A phenylalanine held out on a loop is the most distinctive feature of this site on glutaredoxin 1, a protein from Pseudomonadota; the sequence below may be one domain of it. Glutaredoxins are small redox enzymes that work with glutathione. The binder is a nanobody, numbered sequentially along the chain shown.

Target sequence: MITVYTKDFCPFCVQAKKQLDTMGFEYKEINIEADAKTRNWLIEQGHRTMPQIYHNGKLLVEGGAQGLAKLTEDEIRTLTGEFDFDISMKL

Starting nanobody sequence: QVQLVESGGGLVQAGGSLRLSCAASGFTSDHFIAAWYRQAPGKEREWVAAILWRIGYTKYADSVKGRFTISRDNAKNTVYLQMNSLKPEDTAVYYCYVRSSNNYWGQGTQVTVSA

Modelled complex:
Amino acid sequence: MITVYTKDFCPFCVQAKKQLDTMGFEYKEINIEADAKTRNWLIEQGHRTMPQIYHNGKLLVEGGAQGLAKLTEDEIRTLTGEFDFDISMKL
Amino acid sequence: QVQLVESGGGLVQAGGSLRLSCAASGFTSDHFIAAWYRQAPGKEREWVAAILWRIGYTKYADSVKGRFTISRDNAKNTVYLQMNSLKPEDTAVYYCYVRSSNNYWGQGTQVTVSA
Repeated sequence: MITVYTKDFCPFCVQAKKQLDTMGFEYKEINIEADAKTRNWLIEQGHRTMPQIYHNGKLLVEGGAQGLAKLTEDEIRTLTGEFDFDISMKL
Repeated sequence: QVQLVESGGGLVQAGGSLRLSCAASGFTSDHFIAAWYRQAPGKEREWVAAILWRIGYTKYADSVKGRFTISRDNAKNTVYLQMNSLKPEDTAVYYCYVRSSNNYWGQGTQVTVSA
């Protein structure tokens, strides 16, 4: 499960969510304005900006929305373990 | 036009090492997945390892984790598979694979591991 950590008034958060929506990825959004425990946890991980994009408790990409924008759908599926390497096509 | 040429296969004793190379040419983007597959006689082709070319992220099949390492050299447009602690069960034709806008396959290189 992809998790997008966001804050209020965050154009890069909008950008990241739009990218994931356009590519057809499911994600949950956690707005840190309403969740002090989560905000503190992100600070402990060394993050100072939003968004941060995680997958199953691990950072998906460095660089927030800008880092996510450099990834293709195939690359994101590979990082999430959703890319199917079992190719049935014969040589 | 995209071309993939494998090399580095051969005969090796169990416990030995080989390094496979896949020279790639004709790509118009660095947003591709490179991988190695293998096919033993009478078996289906199986995935071995993959690398995201631009970012260097790697994945391995469980059967080869800790023994095989996939890597790449941007300057040479070459993907490598370092195979250590080889077992007779690793005997197969090894194929280079690249996924970009299309799927591309090399012709294969034989690896034979003797007991």

The phenylalanine is Phe85 of the target. In the starting design it was covered by the binder's Ile33, Tyr37, Trp47, Ala50 and Lys59, and Tyr37 also hydrogen-bonded to its backbone. Beside it runs a target helix with two faces of interest: an acidic one, with Asp74 and Glu75, and a greasier one, with Thr78 and Leu79. Lys70 lies at the near end. The binder's Arg99 formed a salt bridge with Asp74, while Leu52, Ile55 and Tyr57 covered Leu79.

All structures here are modelled, and each reported effect rests on an interface score from a structure prediction model, not on a measurement. Whether any of these designs binds in reality is unknown.

## Trial 1: Ile55 to Leu

The starting design was the first reference. Its Ile55, in CDR2, lay against the target's Leu79.

Ile55 to Leu was likely a wash, by prediction, and the best design so far stayed as it was. The new leucine only skimmed Leu71 and Leu79. The two side chains are equal in size and similarly greasy, which probably explains why so little changed.

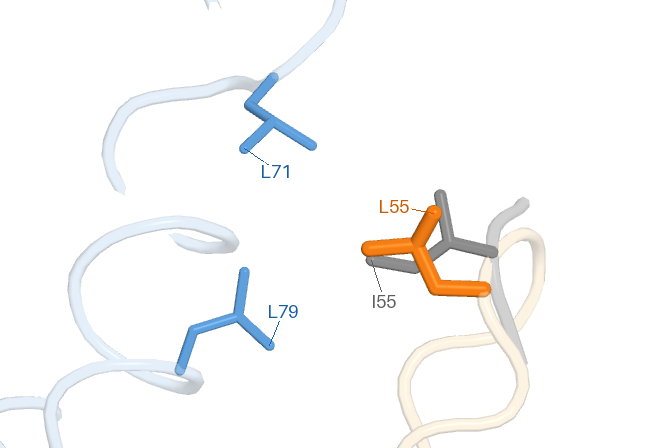
Ile55 to Leu near the target's Leu71 and Leu79, with the old side chain in gray, the new one in orange and the target's residues in blue. Each close-up shows one of several predicted models, with close polar atoms joined by dashes; a bond that most other predictions lack is treated as absent in the text.

## Trial 2: His31 to Asn and Lys59 to Ile

Two mutations came together. His31, in CDR1, rested on the target's Thr72 and hydrogen-bonded to Glu75. Lys59, in CDR2, lay along Phe85.

I'd call the pair a predicted winner for binding the target, by a plain margin, and it became the best design so far. Asn31 kept Thr72 but lost the bond to Glu75; Ile59 stayed on Phe85. A greasy side chain probably suits an aromatic ring better than a charged one does, though the trial cannot divide the credit.

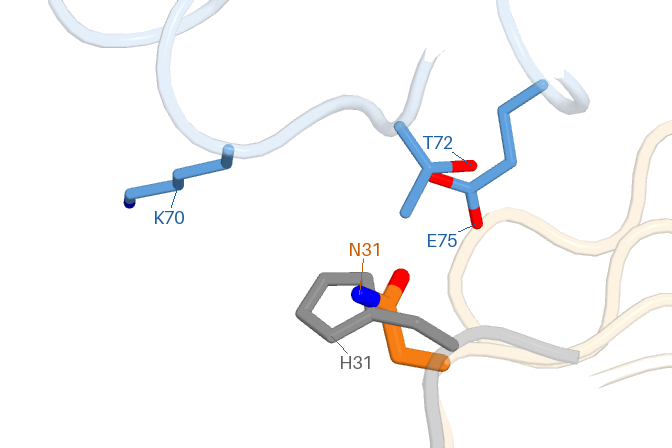
His31 to Asn beside the target's Lys70, Thr72 and Glu75.

## Trial 3: Phe32 to Asn and Arg99 to His

Here Phe32 to Asn, in CDR1, and Arg99 to His, in CDR3, were examined together. Phe32 made only slight contact with the target's Glu75. Arg99 lay on Asp74 and Phe83 and held its salt bridge with Asp74.

Binding to the target was predicted to be greatly diminished by the pair, and the best design so far was kept. The model placed the variant too uncertainly for its new contacts to be read. Weaker charge pairing with Asp74 may have contributed, since histidine is often uncharged, but the two mutations were not separated.

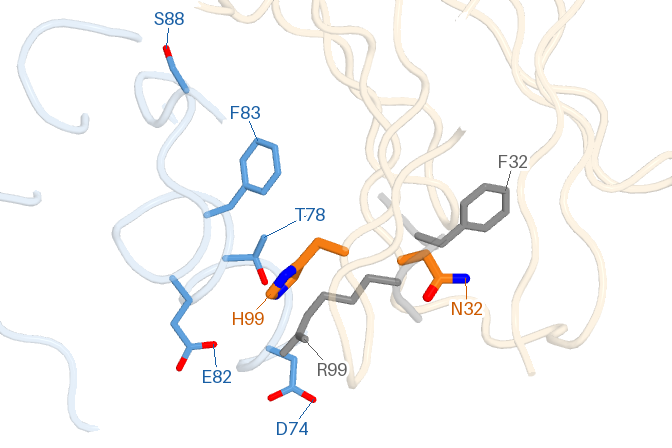
Arg99 to His and Phe32 to Asn, with the target's Asp74, Thr78, Glu82, Phe83 and Ser88.

## Trial 4: Tyr97 to Phe

Tyr97, in CDR3, touched the target only lightly, at Ser88. The mutation to phenylalanine removes one hydroxyl group and keeps the ring.

Outcome of Tyr97 to Phe: predicted to destabilize the complex with the target, by a large margin. The best design so far did not change. No new contacts could be read with confidence. The hydroxyl is the only thing lost, so it presumably mattered, but the faint contact with Ser88 does not show how.

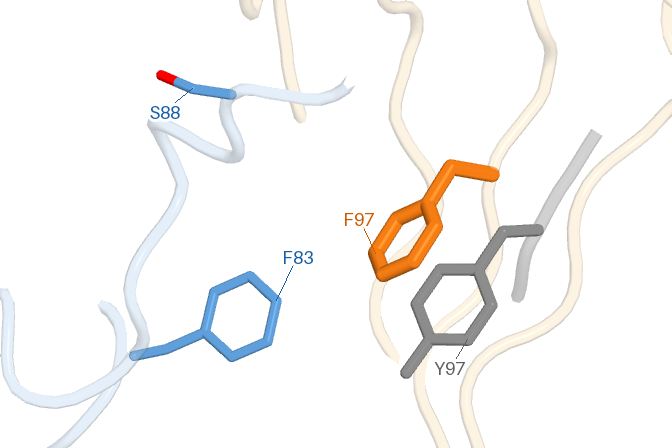
Tyr97 to Phe near the target's Phe83 and Ser88.

## Trial 5: Asn31 to Trp, Tyr97 to His and Arg99 to Tyr

Three mutations were made at once. Asn31 rested on the target's Thr72, Tyr97 brushed Ser88, and Arg99 paired with Asp74 while covering Phe83.

The triple mutation was likely a setback, and a large one by prediction; the best design so far stayed in place. The variant's position was too unsure to give contacts. Tyrosine cannot supply the positive charge that arginine offered Asp74, which is one plausible cost among three changes that cannot be told apart.

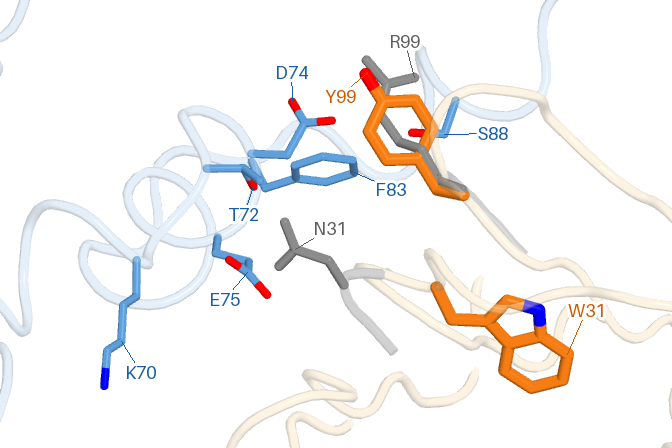
Arg99 to Tyr and Asn31 to Trp laid onto the earlier design's pose, with the target's Lys70, Thr72, Asp74, Glu75, Phe83 and Ser88.

## Trial 6: Arg99 to His

This trial took Arg99 to His alone. The arginine still held its salt bridge with the target's Asp74 and lay on Phe83.

I'd call Arg99 to His a predicted loser for binding the target, by a plain margin, so the best design so far was kept. His99 hydrogen-bonded to Asp74 and still covered both Asp74 and Phe83. The contacts were largely preserved; what weakened, probably, was the attraction between opposite charges.

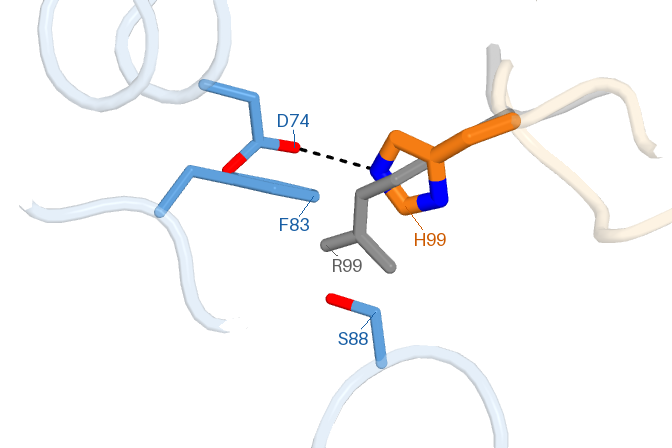
Arg99 to His facing the target's Asp74, Phe83 and Ser88.

## Trial 7: Leu52 to Gln and Tyr97 to His

Here Leu52 to Gln, in CDR2, and Tyr97 to His, in CDR3, were examined together. Leu52 sat over the target's Glu75, Thr78 and Leu79, and Tyr97 made its light contact with Ser88.

Binding to the target was predicted to be greatly diminished, and the best design so far remained. No dependable new contacts emerged. Glutamine's polar end is probably a poor match for Leu79, but the change at Tyr97 may share the blame.

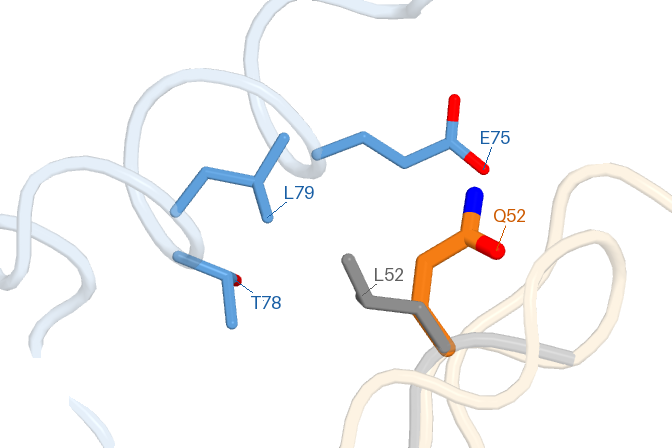
Leu52 to Gln laid onto the earlier design's pose, with the target's Glu75, Thr78 and Leu79.

## Trial 8: Arg54 to Leu

In the starting design, Arg54 of CDR2 lay on the target's Lys70 and hydrogen-bonded to its backbone. In the best design so far it only grazed that lysine.

Outcome of Arg54 to Leu: predicted to stabilize the complex with the target, by a plain margin. It became the best design so far. Leu54 lay firmly against Lys70, and Asn31 gained a hydrogen bond to the backbone of Lys70. Ile33 gained Glu75 and Phe85 but gave up Phe83. Removing one of two neighboring positive charges probably helped.

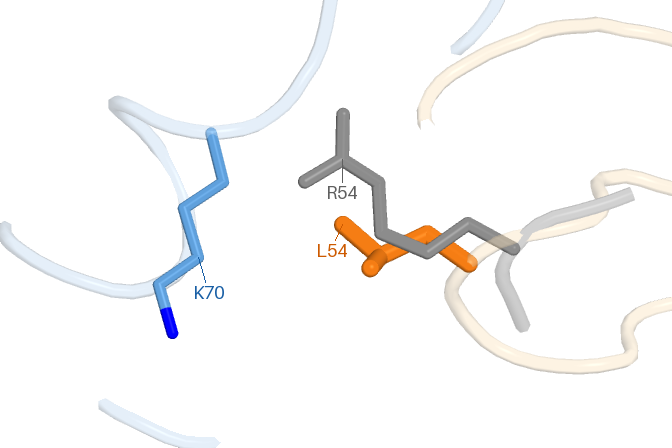
Arg54 to Leu beside the target's Lys70.

## Trial 9: Leu52 to Ser

Leu52 still covered the target's Glu75, Thr78 and Leu79. Serine is both smaller and more polar.

Leu52 to Ser was likely a setback, again a large one by prediction, and the best design so far was unchanged. The model offered no reliable placement for the serine's contacts. With no other mutation present, the loss belongs to this position, and the likely reason is missing greasy bulk over Leu79.

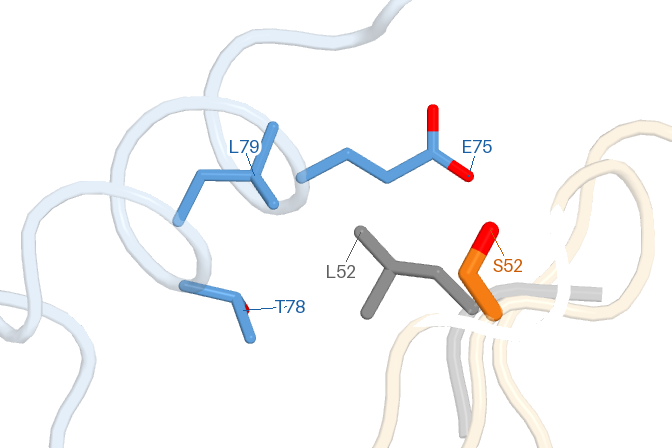
Leu52 to Ser laid onto the earlier design's pose, with the target's Glu75, Thr78 and Leu79.

## Trial 10: Tyr57 to Val

Tyr57, in CDR2, covered the target's Thr78 and Leu79 with its aromatic ring.

I'd call Tyr57 to Val a predicted loser for binding the target, by a plain margin; the best design so far held. Val57 kept Leu79 but no longer reached Thr78. Valine is greasy enough for this patch but smaller, so lost coverage is the likely reason.

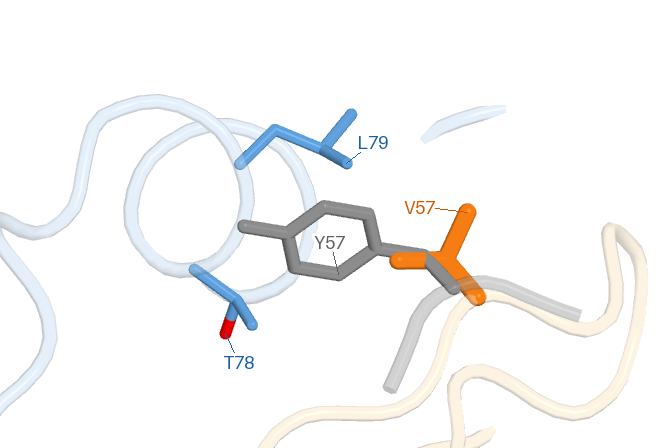
Tyr57 to Val over the target's Thr78 and Leu79.

## Trial 11: Arg99 to Glu

Here Arg99 to Glu was examined. In the best design so far the arginine paired with the target's Asp74, covered Phe83 and hydrogen-bonded to the backbone of Ser88.

Binding to the target was predicted to be greatly diminished by it, and the design was not carried forward. The glutamate's contacts could not be resolved. Its negative charge would face the negative charge of Asp74, and that repulsion is the likely cause.

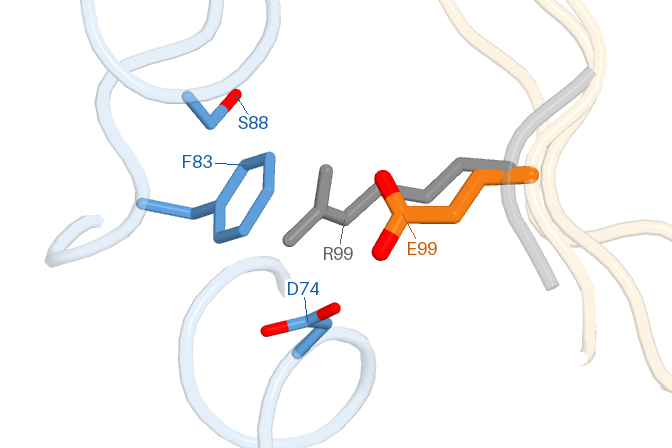
Arg99 to Glu laid onto the earlier design's pose, with the target's Asp74, Phe83 and Ser88.

## Trial 12: Leu52 to Gln and Arg99 to Lys

Leu52 lay over the target's Glu75, Thr78 and Leu79. Arg99 held Asp74, Phe83 and the backbone of Ser88. The second mutation keeps the positive charge; the first replaces a greasy side chain with a polar one.

Outcome of the pair: predicted to destabilize the complex with the target, by a large margin. The best design so far stood. Again no trustworthy contacts appeared. The glutamine is the likelier culprit, given the earlier loss with Ser52, but this pair does not prove it.

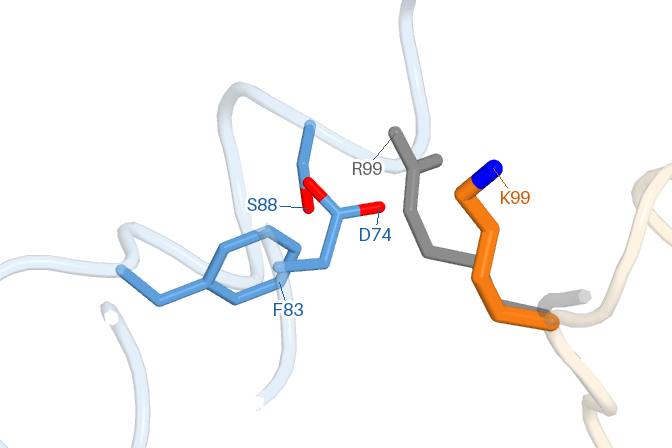
Arg99 to Lys laid onto the earlier design's pose, with the target's Asp74, Phe83 and Ser88.

## Trial 13: Asn103 to Asp

Asn103, late in CDR3, had no lasting contact with the target.

Asn103 to Asp was likely a setback, of plain size by prediction, and the best design so far was retained. Asp103 made no lasting contact either. Elsewhere, the backbone of Trp47 lost a hydrogen bond to the target's Asp86, and Arg99 lost its bond to the backbone of Ser88. Those losses accompany the decline, but the contacts do not show how the mutation caused them.

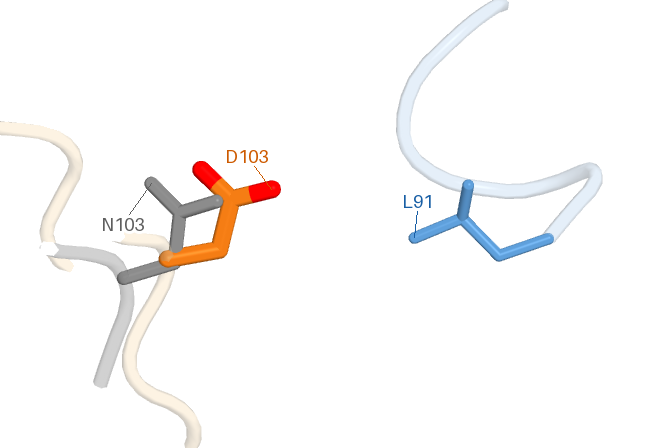
Asn103 to Asp, with the target's Leu91.

## Trial 14: Phe32 to Asn, Arg99 to His and Asn103 to Asp

Three mutations seen earlier now came together, on a design that carried Leu54. Phe32 touched the target's Glu75 slightly, Arg99 held Asp74, Phe83 and the backbone of Ser88, and Asn103 was idle.

I'd call the trio a predicted winner for binding the target, by a plain margin, and it became the best design so far. Asn32 still made slight contact with Glu75, His99 hydrogen-bonded to Asp74 and covered Phe83, and Asp103 just reached Lys90. Asn31 gained Thr72 and a hydrogen bond to Glu75. Tyr37 and Arg45 left Met89, and the bonds to Asp86 and Ser88 were absent. Asp103 may benefit from the opposite charge of Lys90, but the gain belongs to the combination.

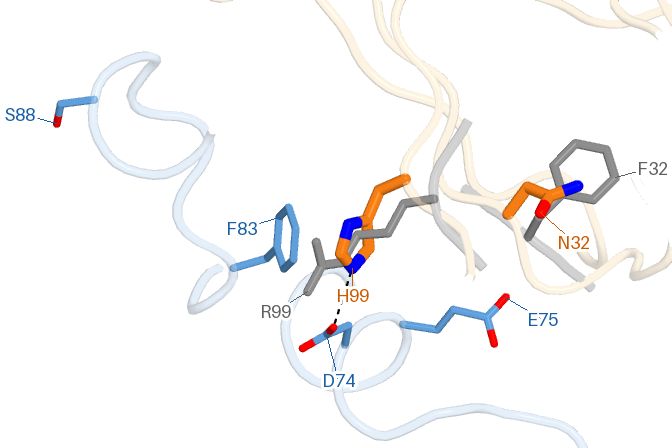
Arg99 to His and Phe32 to Asn, with the target's Asp74, Glu75, Phe83 and Ser88.

## Trial 15: Ala34 to Val

Here Ala34 to Val, in CDR1, was examined. The alanine had no lasting contact with the target.

Binding to the target was predicted to be enhanced by it, by a plain margin, and the variant became the best design so far. Val34 did not touch the target either, and Trp105 even lost its contact with Lys90. The interface contacts do not explain the gain. The larger side chain may steady the binder itself, but that is only an inference.

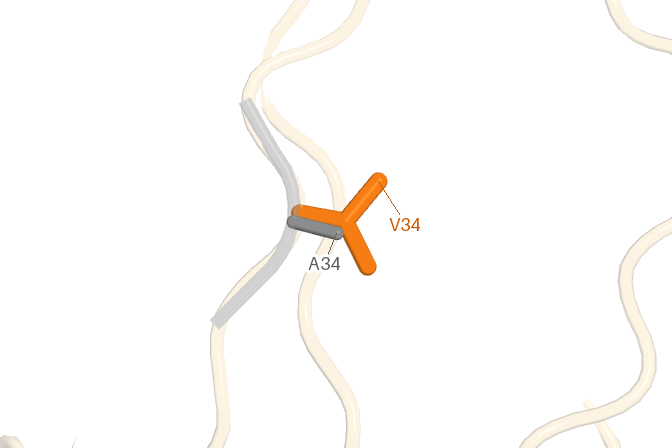
Ala34 to Val, with no target residue close enough to be drawn.

## Trial 16: Asn31 to Asp

Asn31 had become well connected: it lay on the target's Thr72 and Glu75, and hydrogen-bonded to Glu75 and to the backbone of Lys70.

Outcome of Asn31 to Asp: predicted to destabilize the complex with the target, by a plain margin. The best design so far remained. Asp31 kept only Thr72. Repulsion between its negative charge and that of Glu75 is the likely reason.

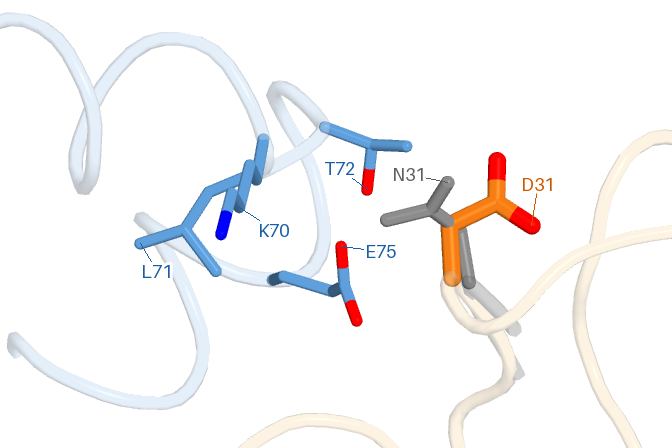
Asn31 to Asp near the target's Lys70, Leu71, Thr72 and Glu75.

## Trial 17: Leu54 to Val and Ile55 to Leu

Leu54 lay on the target's Lys70, and its neighbor Ile55 on Leu79.

The pair was likely a setback, a large one by prediction, and the best design so far was kept. Val54 lost Lys70, and Leu55 moved from Leu79 to Leu71. Tyr57 traded Thr78 for Val61 and the backbone of Glu62, while Ile59 gained Thr78. Valine's shorter reach may explain the loss at Lys70, but the two mutations were not separated.

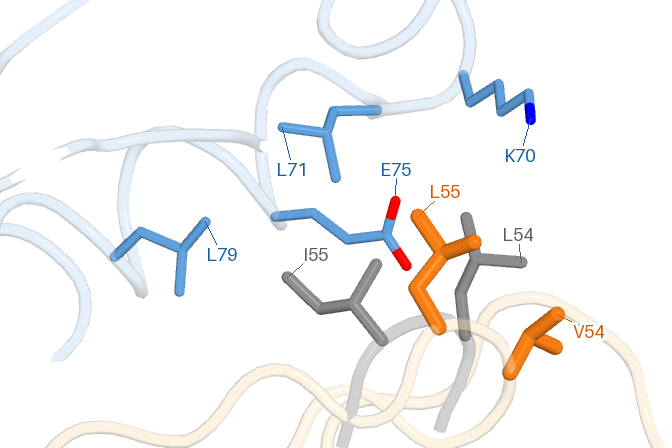
Ile55 to Leu and Leu54 to Val, with the target's Lys70, Leu71, Glu75 and Leu79.

## Trial 18: Asn31 to Ile, Leu54 to Arg and His99 to Lys

Asn31 held the target's Lys70 backbone, Thr72 and Glu75; Leu54 lay on Lys70; His99 hydrogen-bonded to Asp74 and covered Phe83.

I'd call the trio a predicted loser for binding the target, by a large margin, so the best design so far was not replaced. Arg54 covered Lys70, bonded to its backbone and formed a salt bridge with Glu75. Lys99 formed one with Asp74 but left Phe83. Ile31 held nothing lasting, and Ile33 lost Glu75 and Phe85. Ile31 cannot replace asparagine's hydrogen bonds, a likely part of the cost; the new salt bridges evidently did not make up for the whole.

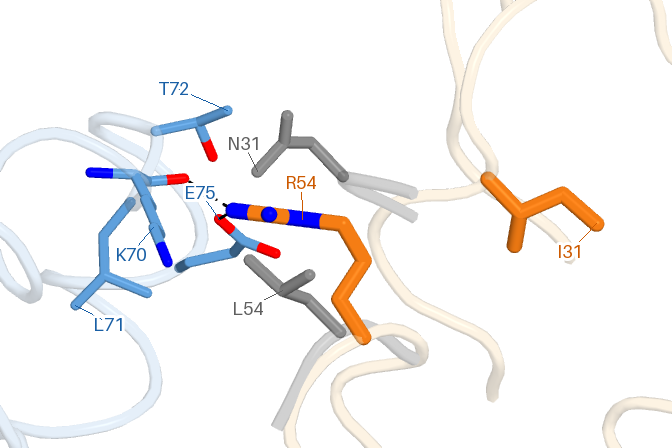
Leu54 to Arg and Asn31 to Ile, with the target's Lys70, Leu71, Thr72 and Glu75.

## The overall best design

The design from Trial 15 finished as the overall best, predicted to be far better than the start. It carries His31 to Asn, Phe32 to Asn, Ala34 to Val, Arg54 to Leu, Lys59 to Ile, Arg99 to His and Asn103 to Asp.

Final nanobody sequence: QVQLVESGGGLVQAGGSLRLSCAASGFTSDNNIVAWYRQAPGKEREWVAAILWLIGYTIYADSVKGRFTISRDNAKNTVYLQMNSLKPEDTAVYYCYVHSSNDYWGQGTQVTVSA

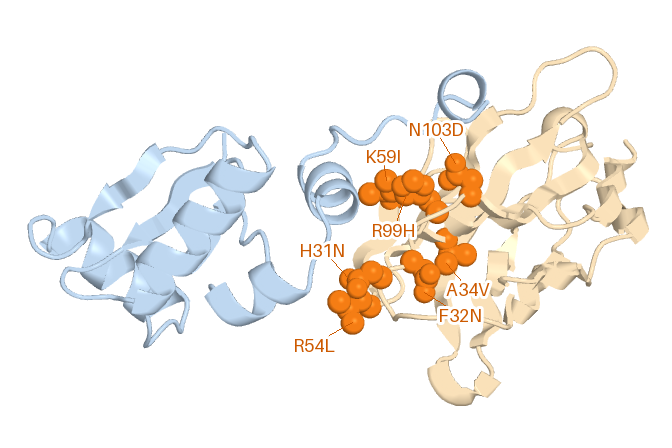
The whole final complex, with the target in pale blue, the binder in pale orange and the side chains that differ from the start as orange spheres.

## What this target wants from a binder

The predictions favor a greasy and aromatic cover over the target's Phe85. Ile33, Tyr37, Trp47, Ala50 and Ile59 supply it in the final model, although only position 59 was varied, and then alongside another mutation.

Over Thr78 and Leu79, they favor leucine at position 52 and a broad aromatic at 57. Serine at 52 was costly by itself, and glutamine failed in both combinations that contained it. Position 55 tolerated leucine in the starting design.

Near Lys70, leucine at 54 is favored over arginine; valine came out worse, but only alongside another mutation. At position 31, an uncharged polar asparagine suits Lys70's backbone, Thr72 and Glu75, while aspartate is disfavored.

Facing Asp74, position 99 needs a partner for a negative charge. Arginine served early designs and histidine the final one, but histidine lost on its own in an earlier background, so its value depends on its surroundings. Glutamate is best avoided. Tyr97 is best left alone, since even the loss of its hydroxyl was costly.

Finally, the predictions warn against judging a mutation by its contacts alone: Val34 helped without touching the target, and added salt bridges did not rescue a design that had lost other contacts.